Scientist: The target is a DUF1934 domain-containing protein from Veillonella: MEQIKRKDETLYIGSDWSRVYEIKGMDLKDATAICKFRDTNDTLLIEAECTIQDNRIYLTVKSALSLKIPRGVKQGKYDIFLIGNTYTYKIMMGSITFIPDVSMH

The starting minibinder is: NYEIEEKDASEYADIPESDGFLAQKRRQFRIMMKLLKRQLKNGEYEQAENILAMLQEWYRDNRGYFSEKEAREMAEAIERAAEELARRAAQ

The predicted pose of the binder on its target:
């Protein structure tokens, strides 16, 4: 049975945002991950850089990328898809709060 | 059938060096196309429709990062897969 992890997130605009997830029970050798952030109207905001090494998924939104989020957007949603040779799984999803910077614009 | 564990922030310092933005985008395309072709061969047409839709959105969002020639080749590959899905699903 596929299990989707639900986790609400916070992203501080102007700071680097990183997450590391370890996957057990699945081969990640020829897999890729996709992580998109959308506002509440389903408009795409940014996409995290996703790197897979061994059994881990590394997600990064660099400071400069987060600054592209429109300043009026305070809430959104995200999910993470893991796509391999024989599978497609939505492995995580949740809401995300965007905390605006003071100093980086 | 799998477990996902979020690692402590102390492990963020060990994030692997990236191959670069374009290389990651090409990997996404390659892996999604490979999965779609496998699903077509295995008669998994509902799943294939889902991946095809993802590829079409991916192309729309990412075509601007590639040369006109590369983007056209990607579009043609996606269209050929869409036509094959339509043929197989109609059988």
């Amino acid at each position: 049975m596929e299990q989707i992890k639900r986790k609400d997130e916070t992203l501080y605009i102007g700071s680097d945002w990183s997450r590391v997830y370890e996957i057990k029970g699945m081969d990640l050798k020829d897999a890729t991950a996709i992580c998109k952030f959308r506002d509440t109207n389903d408009t795409l905001l940014i996409e995290a850089e996703c790197t897979i090494q061994d059994n881990r998924i590394y997600l990064t939104v660099k400071s400069a990328l987060s600054l592209k989020i429109p300043r009026g957007v305070k809430q959104g949603k995200y999910d993470i898809f893991l796509i391999g040779n024989t599978y497609t799984y939505k492995i995580m999803m949740g809401s995300i709060t965007f905390i605006p910077d003071v100093s980086m614009h | 059938n799998y477990e996902i564990e979020e690692k402590d922030a102390s492990e963020y310092a060990d994030i692997p060096e990236s191959d670069g933005f374009l290389a990651q985008k090409r990997r996404q395309f390659r892996i999604m196309m490979k999965l779609l072709k496998r699903q077509l061969k295995n008669g998994e047409y509902e799943q294939a429709e889902n991946i095809l839709a993802m590829l079409q959105e991916w192309y729309r969002d990412n075509r601007g990062y590639f040369s006109e020639k590369e983007a056209r080749e990607m579009a043609e590959a996606i269209e050929r897969a869409a036509e094959e899905l339509a043929r197989r699903a109609a059988q």

Where do they meet?

Colleague: The binder's first strand pairs with target V20 to K24, while its second helix lies across target I34, E49 and I83. All structures and outcomes here are computed, not measured.

Scientist: First comes E3Q/I15L/I31K/L35F. Binder E3 pairs with target K24, I15 touches target Y58, I31 target A31, T32 and I83, and L35 target T86. Is this a better binder?

Colleague: No, it's predicted to be poorer. The first two keep their contacts, but K31 leaves target I83 and F35 shifts toward target D30 and I83. Lysine may suit that greasy spot badly.

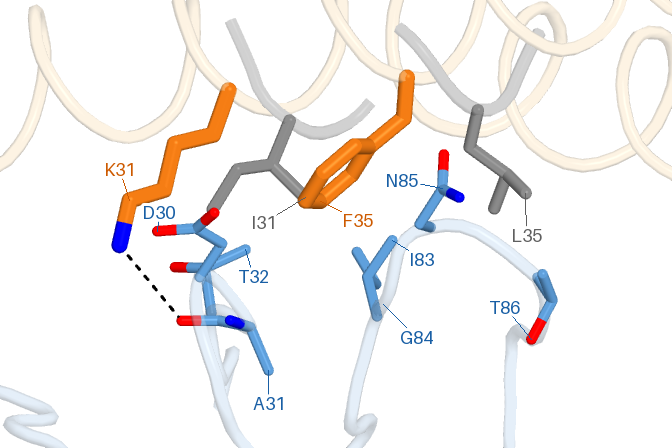
L35F and I31K near target D30, I83 and T86, with old side chains gray, new ones orange and target residues blue. In every panel, a dashed line is a polar contact in that particular model; the description keeps to bonds found in a majority of the models.

Scientist: In Q24L/I31P/K34E/M54K, binder Q24 hydrogen-bonds to target E49 and T51, while K34 and M54 only graze the target. Would this be preferred?

Colleague: No, the parent sequence is predicted to bind far better. No reliable pose emerges; proline may disrupt the second helix.

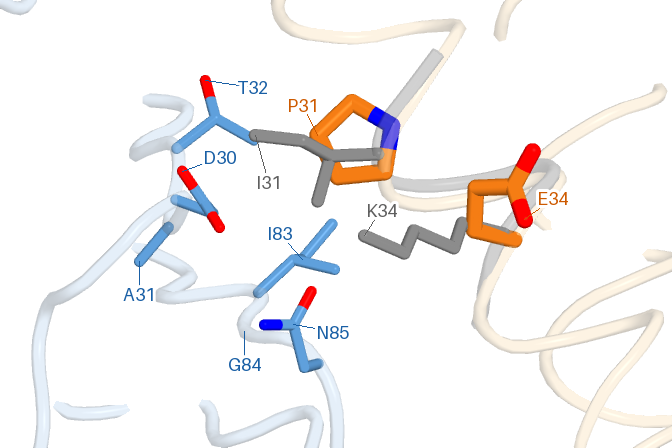
I31P and K34E near target A31, T32 and N85.

Scientist: Binder K7 forms a salt bridge with target E22, and I51 touches target T88. True or false: K7R/I51L binds less tightly.

Colleague: False; modelled binding is roughly equal. Arginine keeps the charge and the bridge, while L51 only brushes target T88.

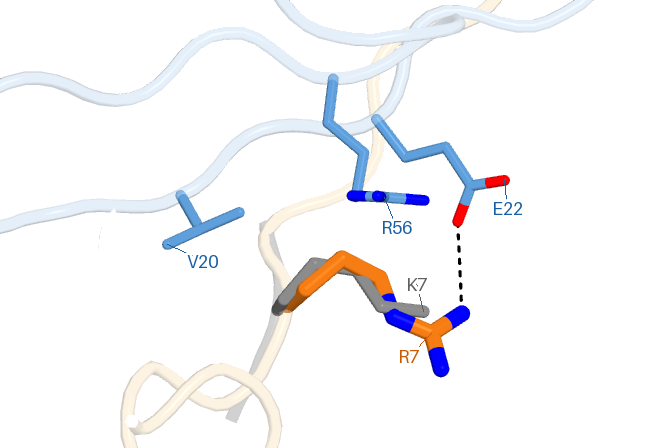
K7R with target V20, E22 and R56.

Scientist: Binder P16 rests on target T51, Q53 and Y58, and E57 bridges to target K36 and R38. Does P16L/E57F sacrifice binding strength?

Colleague: Yes, predicted strength falls sharply, with no dependable pose. Losing either the loop's rigidity or the charge pairs could be responsible.

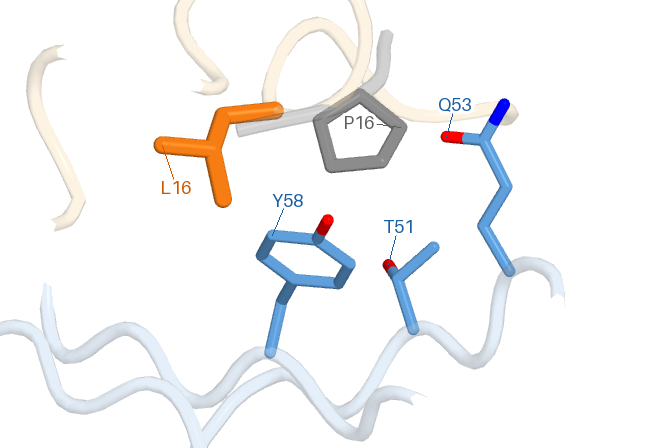
P16L, laid onto the earlier design's pose, near target T51, Q53 and Y58.

Scientist: E5K/Q24I/I31V/R38H revisits binder Q24 and I31. Binder E5 bridges to target K24, and R38 bonds to target N85's backbone. Is this version better?

Colleague: Yes, it's the better binder by prediction, and becomes the parent sequence. I24 packs against target E49, V31 against target T32, I83 and G84, and H38 against target T86. Compact nonpolar residues may seat the helix well enough to outweigh the lost polar bonds.

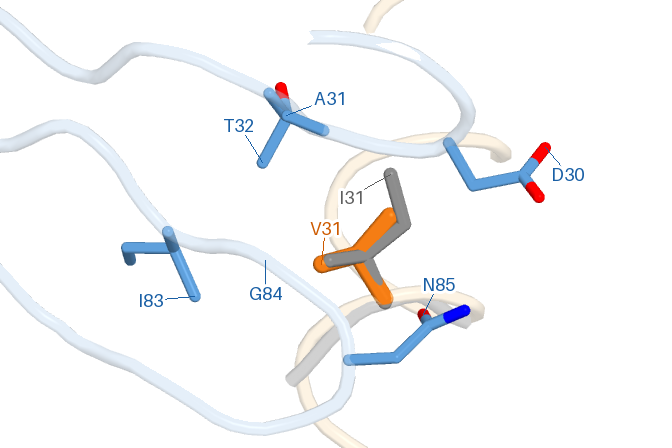
I31V with target T32, I83 and G84.

Scientist: Binder K7 still bridges to target E22, and D8 has no lasting contact. Would K7R/D8P be preferred?

Colleague: Yes, it's expected to bind better, so both carry forward. R7 keeps the bridge, and binder I15 gains target V20. Since K7R brought no gain alongside I51L, P8 may help by stiffening the loop, despite making no steady contact.

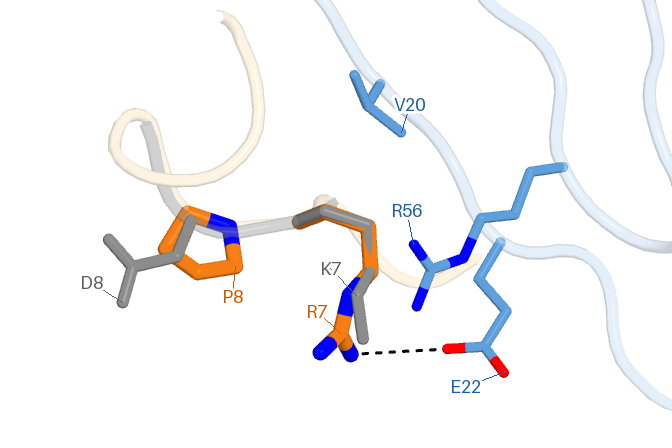
K7R and D8P near target V20, E22 and R56.

Scientist: Binder R7 covers target V20 and E22, and K34 touches target N85. True or false: R7M/K34S binds less tightly.

Colleague: False; computed binding is about equal, so the parent sequence stays. M7 keeps the backbone bond and packing, and S34 hydrogen-bonds to target N85. The salt bridge seems dispensable.

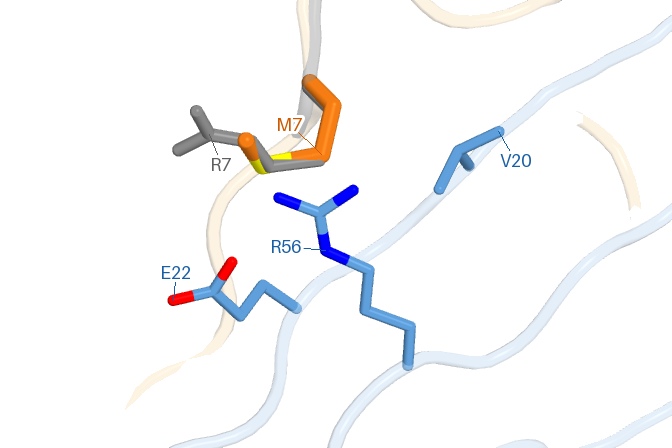
R7M with target V20, E22 and R56.

Scientist: Binder Y12 lies on target S18, R19 and V20, R7 bridges to target E22, H38 touches target T86, and E44 is free. Does R7K/Y12G/H38R/E44Q sacrifice strength?

Colleague: Yes, predicted strength drops. K7 and R38 still make contact, but G12 hardly does, so the missing ring is the likeliest cause.

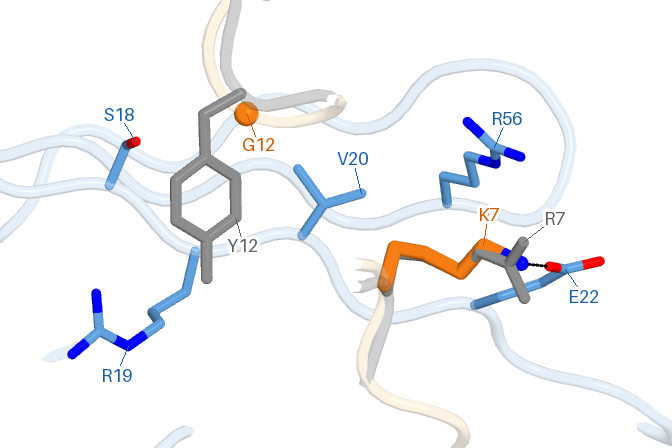
R7K and Y12G near target S18, R19, V20 and E22.

Scientist: E3A/I4L/R7K/I24V revisits binder E3 and R7. Binder I4 nestles among target Y21, I23, I91 and M92, and I24 touches target E49. Is it better?

Colleague: No, it's modelled as poorer. The strand stays paired, but L4 loses target M92 and V24 loses target E49, suggesting looser packing.

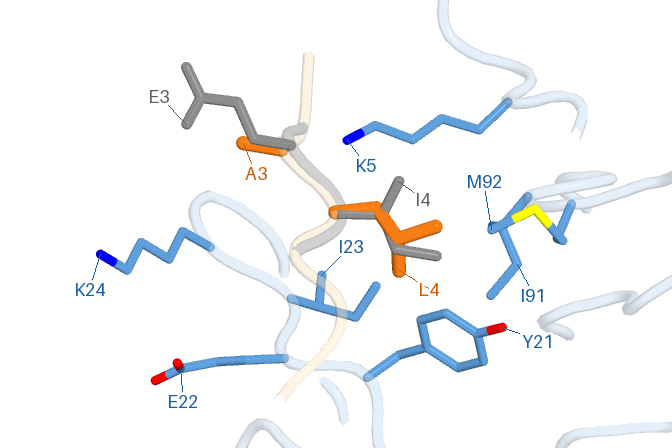
I4L and E3A near target Y21, I23, K24 and M92.

Scientist: Binder K5 pairs with target E22, I15 touches target V20 and Y58, S18 bonds to target E49, and L35 covers target N85 to Y87. Would K5A/I15V/S18A/L35I be preferred?

Colleague: No, the parent sequence is expected to bind much better. A5 still pairs, but V15 scarcely reaches the target, A18 cannot make serine's bond, and I35 shifts. Several losses probably add up.

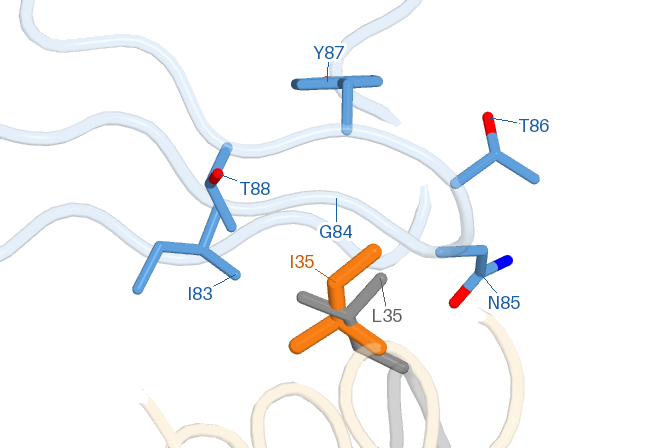
L35I with target I83, T86, Y87 and T88.

Scientist: In K5E/D14A/F21P/M54F, binder K5 pairs with target E22, D14 and F21 lack steady contacts, and M54 grazes target I83. True or false: it binds less tightly.

Colleague: False; it's predicted to bind more tightly and becomes the parent sequence. E5 regains the bridge to target K24, and F54 reaches target I34. Either could help, as could P21 by steadying the helix's start.

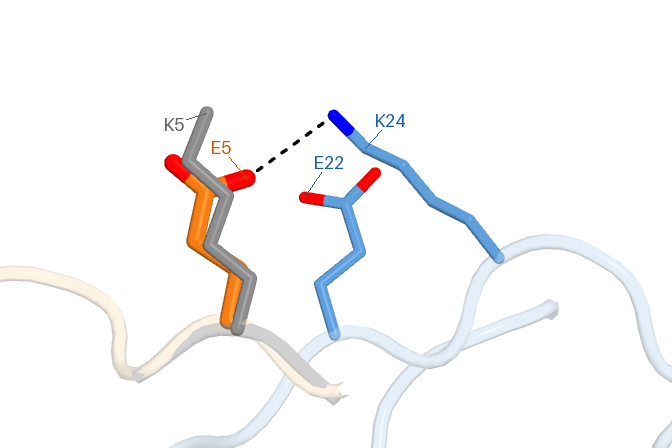
K5E with target E22 and K24.

Scientist: Binder R7 bridges to target E22 and E11 to target R56, I15 touches target V20 and Y58, and F54 target I34. Does R7K/E11K/I15N/F54M sacrifice strength?

Colleague: Yes, greatly, in the prediction. K7 keeps its bridge, but K11 and N15 disengage and M54 makes only glancing contact. Charge reversal and lost nonpolar packing are plausible causes.

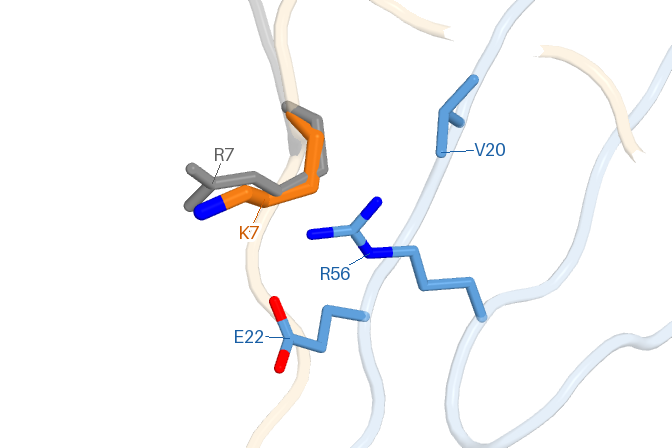
R7K with target V20, E22 and R56.

Scientist: I4L/E11N/V31H/L35I revisits binder I4, E11 and L35, plus V31, which sits on target I83 and G84. Is it better?

Colleague: No, it's predicted to be far poorer. L4 loses target M92, N11 target R56, H31 target I83, and I35 target N85 to Y87. Both the strand and helix contacts appear to suffer.

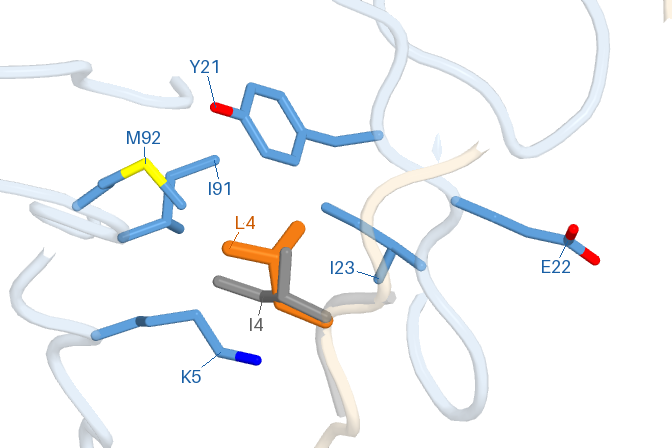
I4L with target Y21, I23, I91 and M92.

Scientist: E3L/I4V/Y12W/P16W alters the binder's strand again. Binder Y12 bonds to target S18's backbone, and P16 rests on target Q53 and Y58. Would it be preferred?

Colleague: No, the parent sequence is modelled to bind far better. V4 loses target M92, W12 shifts toward target Y58 and T60, and W16 disengages. The tryptophans may be too bulky.

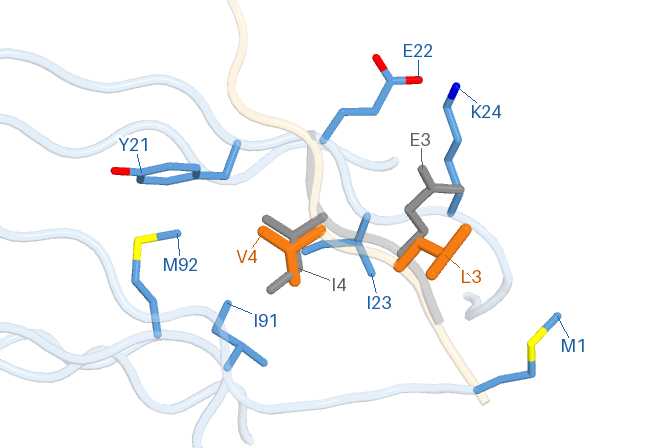
I4V and E3L near target I23, K24 and M92.

Scientist: Binder E3 pairs with target K24, I24 touches target E49 and T51, and N1 and R30 contact little or nothing. True or false: N1Y/E3P/I24L/R30Y binds less tightly.

Colleague: True, by prediction. Y1 reaches target Q3, but L24 loses target T51 and P3 breaks the pairing, probably because proline lacks a backbone NH.

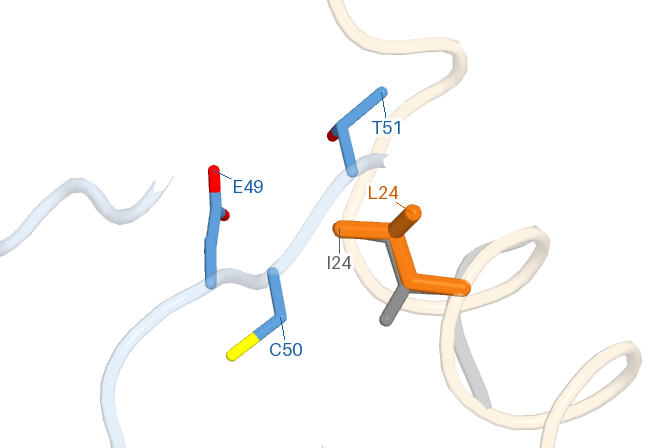
I24L with target E49, C50 and T51.

Scientist: Binder E3 pairs with target K24, and Y12 bonds to target S18. Does E3Q/Y12F sacrifice strength?

Colleague: Yes, expected strength falls. Q3 still pairs, but F12 loses that bond and its contact with target R19. The hydroxyl probably matters, though E3Q may contribute.

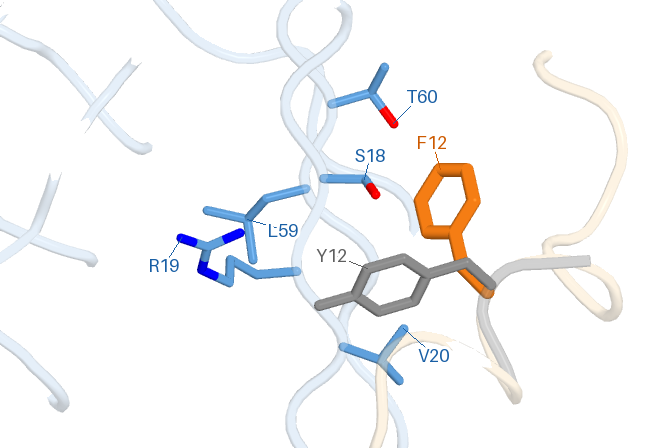
Y12F with target S18, R19 and V20.

Scientist: Which design is best overall?

Colleague: The one carrying K7R/D8P/D14A/F21P/Q24I/I31V/R38H/M54F, predicted to bind far better than the start, with a confidently modelled interface: NYEIEERPASEYAAIPESDGPLAIKRRQFRVMMKLLKHQLKNGEYEQAENILAFLQEWYRDNRGYFSEKEAREMAEAIERAAEELARRAAQ

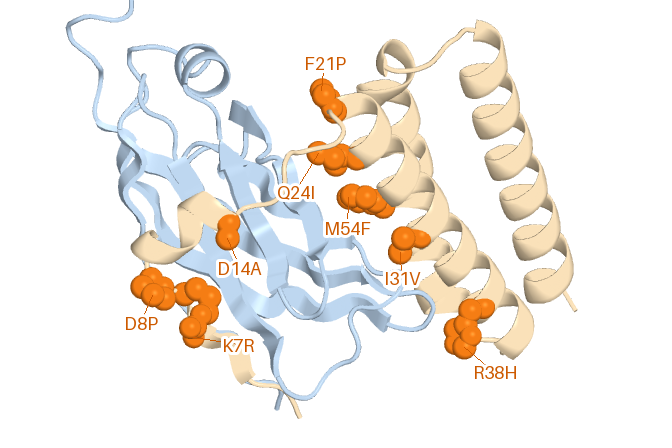
The final complex, with the target pale blue, the binder pale orange and side chains that differ from the start as orange spheres.

Scientist: What does this target want?

Colleague: The predictions favor a binder strand paired with target V20 to K24, with I4 against target I91 and M92, and a long side chain at 7. They favor binder Y12 beside target S18, I15 and P16 on target Y58, and acidic E5 and E11 facing target K24 and R56. On the binder's helices, they favor nonpolar I24, V31, L35 and F54.

They disfavor proline at binder position 3 or 31, lysine or histidine at 31, smaller or polar residues at 15, and replacing Y12 or P16. Substitutions always came in groups, so each preference is an inference.